# Side-chain changes in a minibinder against a bacterial serine protease

The target is a bacterial serine protease, or possibly one domain of it. Its binding site consists mostly of loops, with a few strand and helix residues, and the 78-residue minibinder approaches it through helices 1 and 3 and the loops between them. All structures and effects on binding described here are computed rather than measured.

Target sequence: MLSLNDIIDWKDSSVPDPKVEQVVGVDNFQDPWFLRKGLELSKAIGVIPGHKGTGFLIANSLIMTNWHVLRQPDWAAGDSIVFDFEQNEDGLSTTPDKIILDPDTFFYSNEAFDVAVVAVQGTPGLTRGKVNLRSLGTVFEDSRVNIIQHPGAGFKKIAIRDNGIKFFDDNIIQYWTDTEKGSSGSPLFDDKWDIIGLHYRADNAPAPAPGVGKIYFNEGHRITAIIKALEDDNPEIKTML

Starting binder: LSSDIELTPEQELRLELYVAQIEYYFGYYYYDYGYGYDYDDFEDLDDEEQDFIARLMVEEGMERFEDVFDAYRDYRRR

Computed backbone of the complex, before any changes:
């Protein structure tokens, strides 16, 4: 507890007083690996253009999205999830990668949790990676929510700023992180890029003061609640993940 | 697609993606006043409109989605 005396013998005019608290507040720092891991993870997230939503790989041949994006097998039949639909730094579209949905092999949906799980042709999770449902993130007061999404059913975007928690309980999480229509079915991540929830809607917050316009918050279901419902309804799913 | 434009498989996929994005923006802009509704039945682009977009991509060489969107918006305005 007392090595500071050795340090203070250094030239004193340039060393700040260690007892002075300079900044108290929420910072927005991230380590550089955060950008690398987020980019690598983004290869597992794609757009479902036929139903204007977002989905992501949870196994080698399974994706997760919202129920309202893919309500039943005939919504998925003949449709696709498209990976690598992105803009490069020149504003040009990268080469997208279309994967056909395969609801005959596996399809599950649950309206109460606004979740759907559907098989895809091939094994894209082997090369693209997967969102790991066996390594879950944590949610606590003041945590941040990071989202990889296809807002507007358009190009992939990563939302990592202004991303605080509004509210959470065992079933839902509410957050200020930006989304749009088309972000439905996007995974929610903590600062380790571990999944914490599934985005499904936006709503109005009460105006914070007179004369201030409406503000919007976003809402997802907690991934722990989704996994419980999925396993209760489909116990064999544990072997497929 | 009933046009005389030949598309590569990559161009066909990009057309599908651009059309879906345009349908979203015009469905949202015209028929949803920002209330956050899901768009299960927004207006699809017809074959003539999809041919117009395909020509922008192939014949006019538009590489950026924003340029395609702006040209389509002007086309639709008339």
């Amino acid at each position: 507890m007392l090595s500071l005396n050795d340090i203070i013998d250094w030239k004193d005019s340039s060393v700040p007083d260690p007892k002075v608290e300079q900044v108290v507040g929420v910072d927005n720092f991230q380590d550089p690996w955060f950008l690398r891991k987020g980019l690598e993870l983004s290869k597992a997230i794609g757009v479902i253009p036929g139903h204007k939503g977002t989905g992501f790989l949870i196994a080698n041949s399974l994706i997760m999205t919202n129920w309202h994006v893919l309500r039943q097998p005939d919504w998925a039949a003949g449709d696709s999830i498209v990976f690598d639909f992105e803009q490069n730094e020149d504003g040009l579209s990268t080469t997208p990668d279309k994967i056909i949905l395969d609801p005959d092999t596996f399809f599950y949906s649950n309206e109460a949790f606004d979740v759907a799980v559907v098989a895809v042709q091939g094994t894209p999770g082997l090369t693209r990676g997967k969102v790991n449902l066996r390594s879950l993130g944590t949610v606590f007061e003041d945590s941040r929510v990071n989202i990889i999404q296809h807002p507007g059913a358009g190009f992939k975007k990563i939302a990592i700023r202004d991303n605080g928690i509004k509210f959470f309980d065992d079933n839902i999480i509410q957050y200020w992180t930006d989304t749009e229509k088309g972000s439905s079915g996007s995974p929610l991540f903590d600062d380790k890029w571990d999944i914490i929830g599934l985005h499904y809607r936006a709503d109005n917050a009460p105006a914070p003061a007179p004369g201030v316009g409406k503000i919007y918050f976003n809402e997802g279901h907690r991934i722990t609640a989704i996994i419980k419902a999925l396993e209760d309804d489909n116990p064999e799913i544990k072997t497929m993940l | 697609l009933s046009s005389d434009i030949e598309l590569t498989p990559e161009q066909e996929l990009r057309l599908e993606l651009y059309v879906a994005q345009i349908e979203y923006y015009f469905g949202y802009y015209y028929y949803d006043y920002g209330y956050g509704y899901d768009y299960d039945d927004f207006e699809d682009l017809d074959d003539e409109e999809q041919d117009f977009i395909a020509r922008l991509m192939v014949e006019e060489g538009m590489e950026r989605f924003e340029d395609v969107f702006d040209a389509y918006r002007d086309y639709r305005r008339r």

Each round changes the parent sequence, the best binder so far, and is compared with it. Residues belong to the binder unless assigned to the target.

## E66L

E66, in helix 3, hydrogen-bonds to target Q87. E66L is predicted to weaken binding greatly. The variant has no reliable pose, plausibly because leucine cannot form that bond.

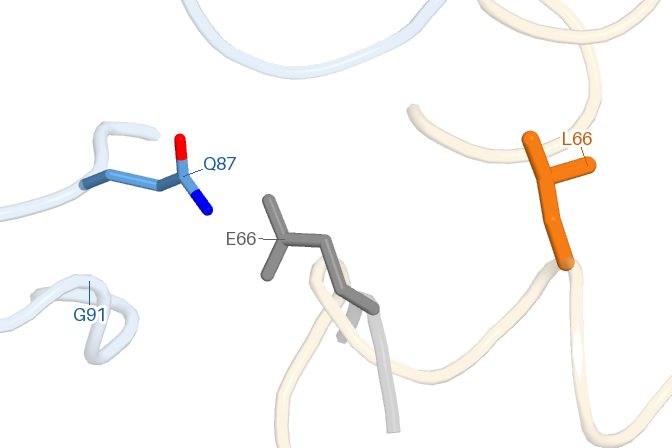
E66L overlaid on the parent's pose near target Q87 and G91, with the old side chain gray, the new one orange and target residues blue. Each close-up shows one of several predicted models, with close polar atoms joined by dashes; a bond that most other predictions lack is treated as absent in the text.

## F65L+E66S

F65 rests against target F155, beside the bond from E66 to target Q87. In prediction, F65L+E66S performs far worse than the parent sequence. No dependable pose emerges. Lost aromatic contact or serine's shorter reach could be responsible.

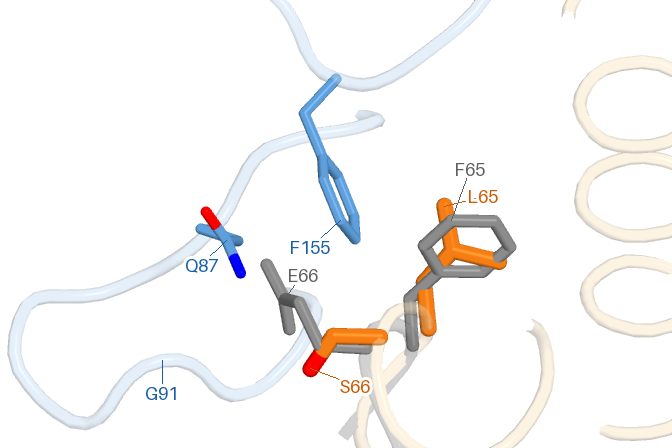
F65L+E66S with target Q87, G91 and F155.

## D32E

Loop residue D32 has no persistent contact with the target. With D32E, modelled binding is weaker than in the parent sequence. E32 also stays clear, while Y24 loses its hydrogen bond to the backbone of target K181, suggesting an indirect effect.

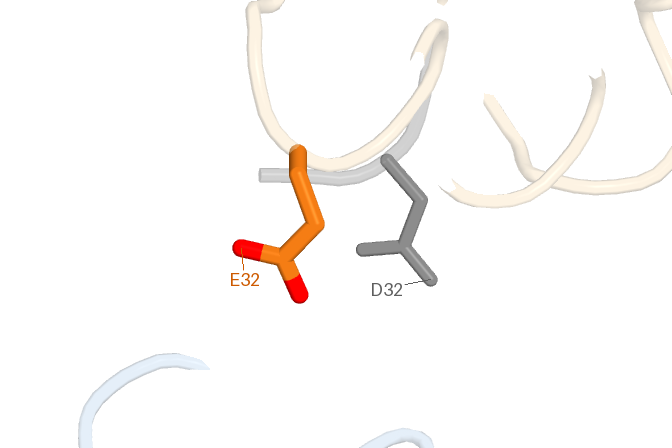
D32E, with the old binder overlaid on the new pose and no target residue near enough to draw.

## L13K+E16R

In helix 1, L13 lies against target V82, P96 and K98, and E16 forms a salt bridge with that lysine. In silico, L13K+E16R should lower affinity sharply. The binder finds no credible placement. Both new positive charges probably repel target K98, although their effects cannot be separated.

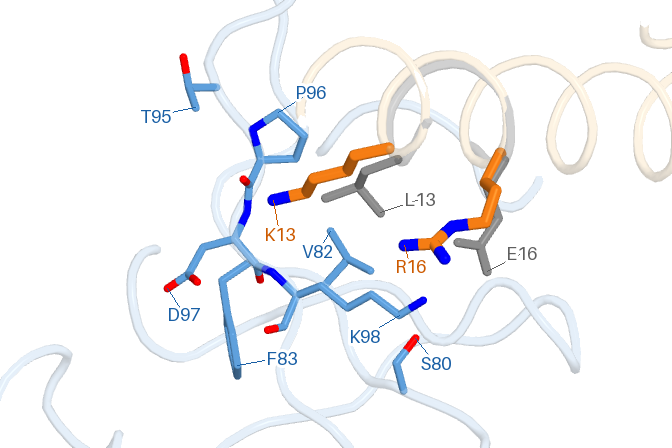
L13K+E16R overlaid on the parent's pose, near target V82, P96 and K98.

## E10D+F65P

E10 grazes target T95, and F65 contacts target F155. E10D+F65P is expected to weaken binding. The pose becomes uncertain. Proline removes an aromatic ring and can distort a helix, making it a suspect, though this pair does not isolate it.

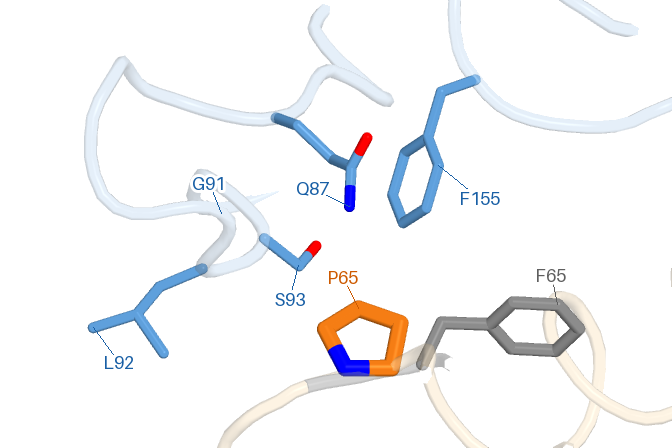
F65P with target Q87, L92 and F155 among its neighbours.

## R14L

R14, in helix 1, lies along target S93 and hydrogen-bonds to it and to the backbone of target T94. The R14L variant is computed to outperform the parent sequence and replaces it. The pose shifts, and L14 settles against target P96. Y24 gains contact with target K52 but loses its bond to the backbone of target K181, so that bond appears dispensable. Nonpolar packing on the proline may be worth more than arginine's exposed hydrogen bonds.

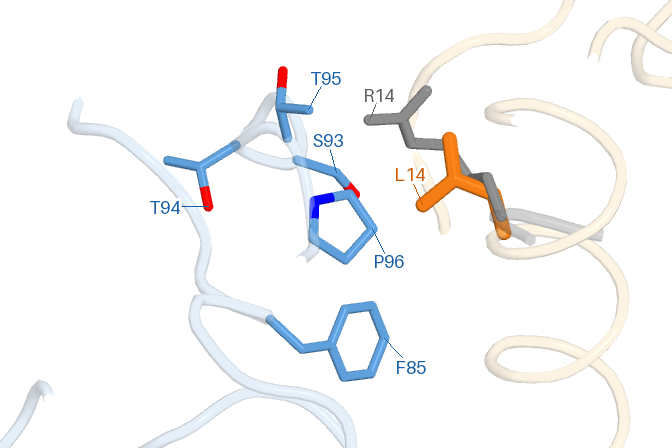
R14L with target S93, T94 and P96 among its neighbours.

## E63D

Loop residue E63 leans on target L92. With E63D, predicted binding is about as strong as in the parent sequence, which is retained. The shorter D63 only brushes the leucine. In a shifted pose, A20 takes over contact with target K52 from Y24, and Y29 meets target K181, perhaps offsetting the loss.

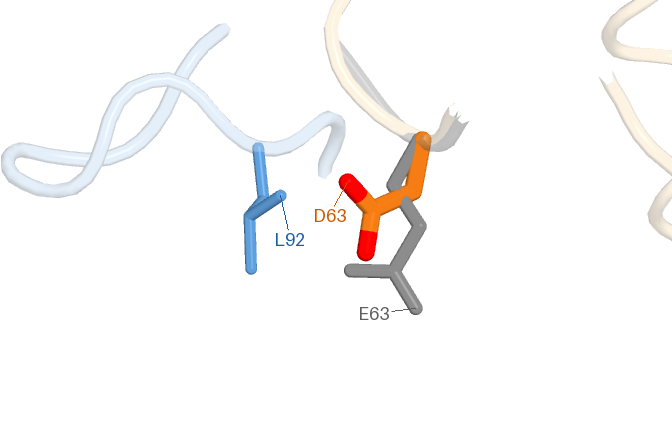
E63D beside target L92.

## E10L+E66R

E10 makes marginal contact with target T95, while E66 bonds to target Q87. In silico, E10L+E66R should reduce affinity substantially. No trustworthy pose is found. Replacing E66 is the likelier cause, given the result of E66L, but L10 may contribute.

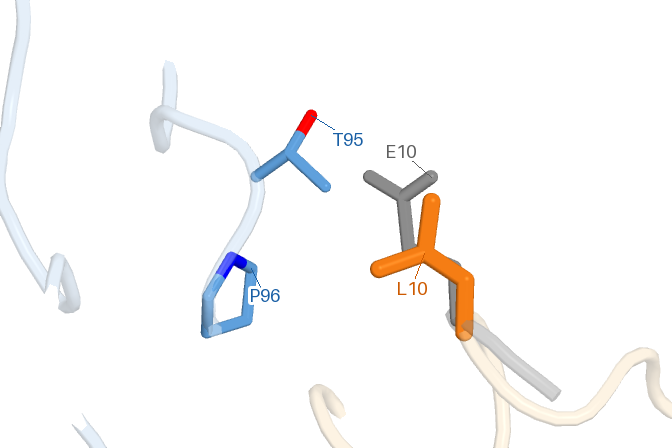
E10L near target T95 and P96.

## L13V+V68I

L13 contacts target V82, P96 and K98, whereas V68, in helix 3, has no lasting contact with the target. L13V+V68I is predicted to strengthen binding, and both changes are carried forward. V13 keeps target P96 and K98 but loses V82, I68 remains off the interface, and E16 comes near the like-charged target D79. These contacts do not explain the gain, and neither change can be credited alone.

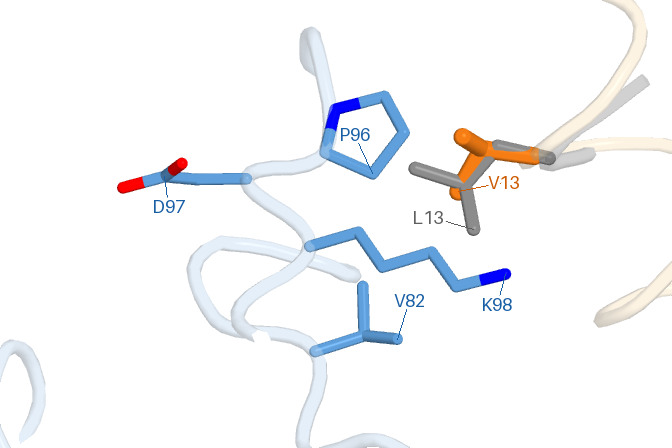
L13V with target V82, P96, D97 and K98.

## E10D

E10 now rests on target T95 and P96. In the model, the E10D variant performs on par with the parent sequence and is not adopted. D10 scarcely reaches either residue, so close packing here seems to matter little. This also points toward proline as the liability in E10D+F65P, although the parent has since changed.

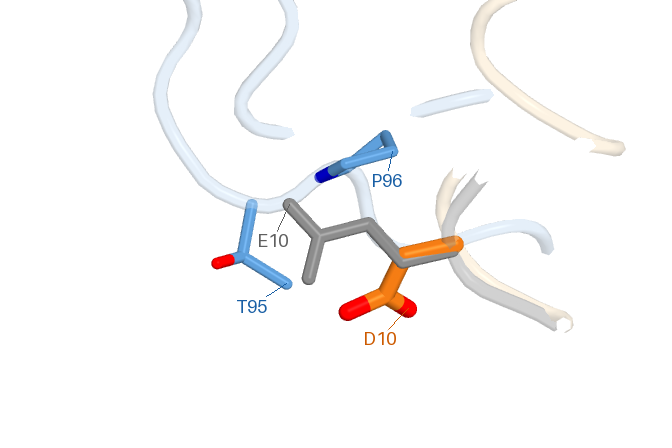
E10D near target T95 and P96.

## Y18L+E66R

Y18, in helix 1, sits against target F85, and E66 retains its bond to target Q87. With Y18L+E66R, computed binding is far weaker than in the parent sequence. The placement is unreliable, as with every replacement of E66 so far. Losing the glutamate may suffice, which leaves the effect of removing the tyrosine ring unresolved.

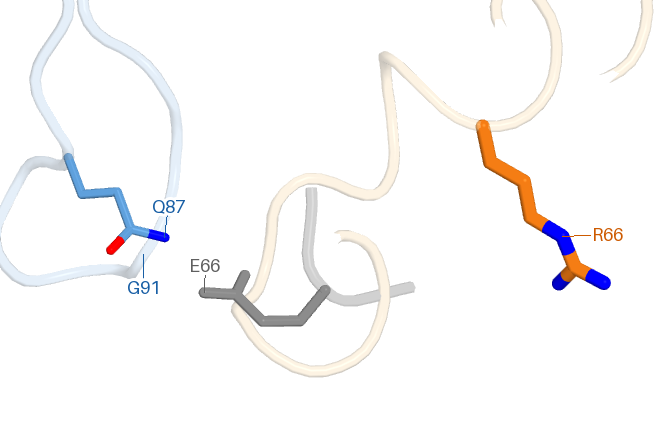
E66R overlaid on the parent's pose near target Q87 and G91.

## Y24S

Y24, in helix 1, now hydrogen-bonds to the backbone of target K52 and G182 and contacts target K52, G152, A153 and K181. In silico, Y24S should raise affinity, and the variant becomes the parent sequence. S24 sits against target G152 and hydrogen-bonds to its backbone. A small polar side chain may fit this loop more comfortably than a bulky ring, despite touching less of it.

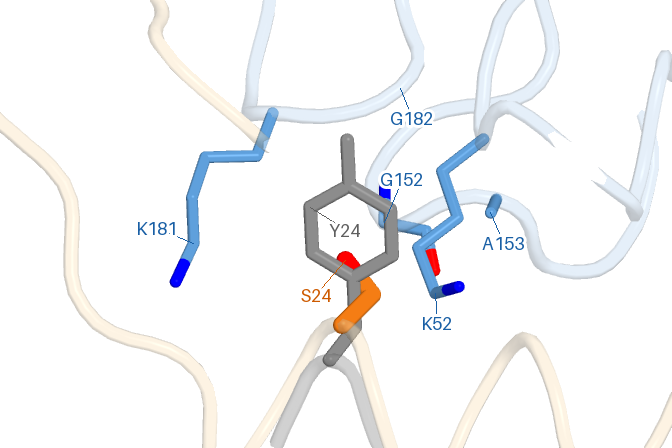
Y24S with target K52, G152, A153, K181 and G182.

## E23K

E23, in helix 1, lies against target K52 and forms a salt bridge with it. E23K is expected to weaken binding. K23 makes no stable contact, and E16 loses its packing on target P49. The reversed charge probably turns attraction to the target lysine into repulsion.

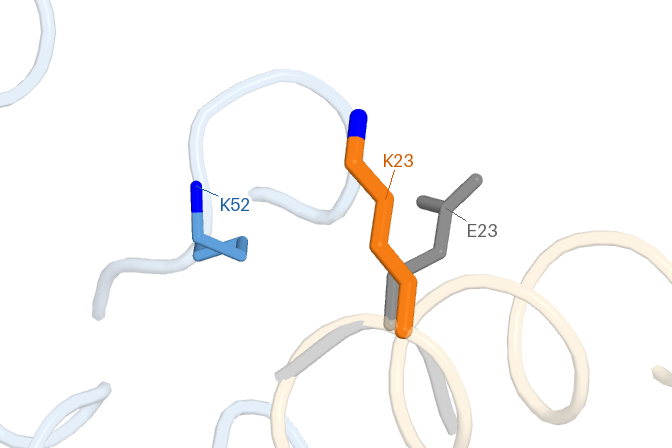
E23K near target K52.

## Y31Q

Loop residue Y31 does not consistently touch the target. In prediction, the Y31Q variant roughly matches the parent sequence, which stands. Q31 is equally detached, so the ring appears to contribute little.

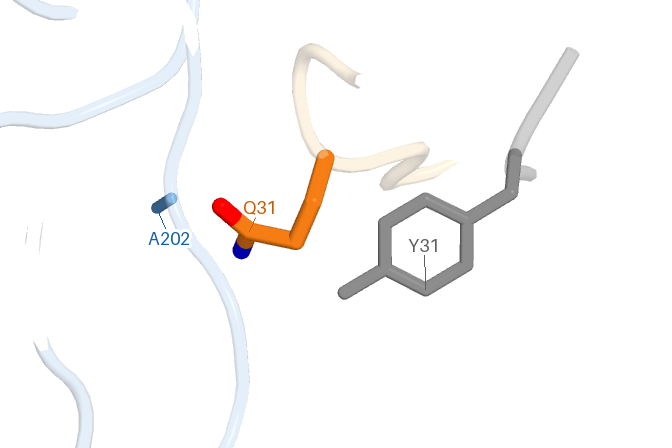
Y31Q near target A202, with the old binder overlaid on the new pose.

## Q21S

Q21, in helix 1, packs against target G154. With Q21S, modelled binding is about as strong as before, and the change is not kept. S21 instead hydrogen-bonds to the backbone of target G152, apparently exchanging one interaction for another of similar value.

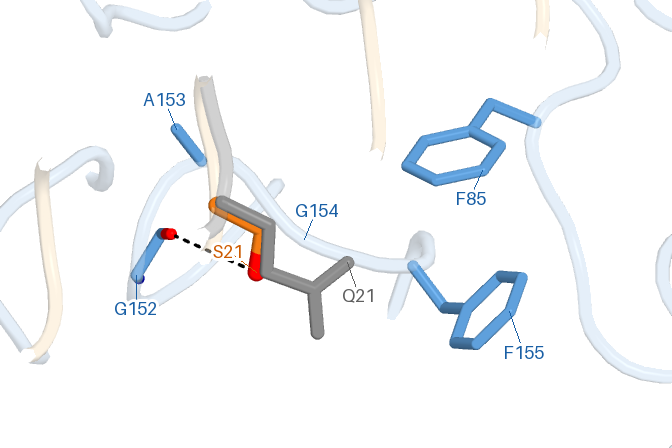
Q21S with target F85, G152, G154 and F155 among its neighbours.

## Y39E

Loop residue Y39 only skims target H51. In silico, Y39E should leave affinity essentially unaltered, and the parent sequence remains. E39 makes the same faint contact, probably too peripheral for ring or charge to matter.

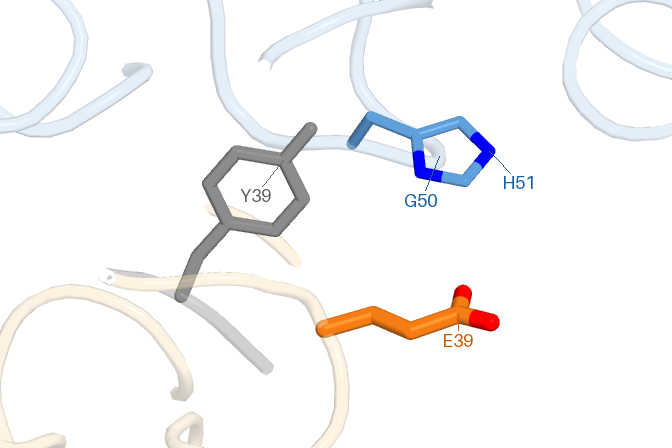
Y39E near target G50 and H51.

## The design carrying L13V+R14L+Y24S+V68I

The best design combines these four changes. It is predicted to bind far better than the starting binder, and its interface is modelled with confidence.

Final binder: LSSDIELTPEQEVLLELYVAQIESYFGYYYYDYGYGYDYDDFEDLDDEEQDFIARLMVEEGMERFEDIFDAYRDYRRR

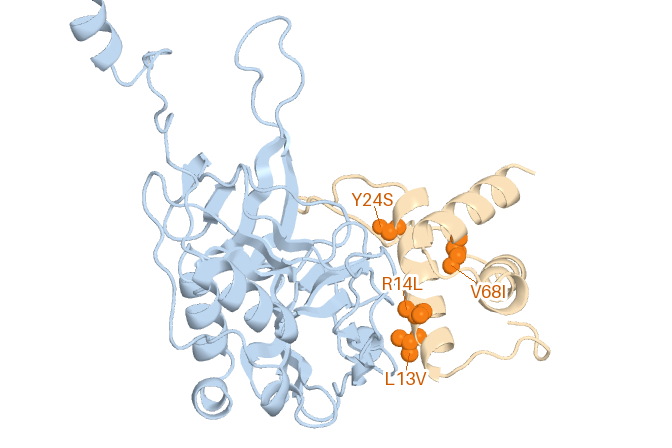
The final complex, with the target pale blue, the binder pale orange and side chains that differ from the start as orange spheres.

## What the target wants from a binder

The predictions favor a nonpolar face on helix 1. V13 and L14 meet target P96, L17 spans target P49, V82, F85 and P96, and Y18 and A20 cover target F85 and P49, respectively. Of these, only leucine at position 14 is supported by a single change, since V13 arrived together with I68. Further along, they favor a small hydrogen-bonding serine at position 24 against the backbone of target G152.

Acidic side chains suit the target's lysines, with E23 facing target K52 and, on less direct evidence, E16 facing target K98. In helix 3, the predictions favor glutamate at position 66 for target Q87 and, more tentatively, phenylalanine at position 65 for target F155. The loops add contacts that were never varied, including Y29 and Y37 with target K181, Y35 with target Y200, and D40 with target R71.

Positions 10, 21, 31, 39 and 63 each tolerate a substitution without predicted gain. The changes to avoid are positive charges opposite target K52 or K98, replacement of E66, and probably proline in helix 3. D32E shows that even a conservative change away from the interface can carry a predicted cost.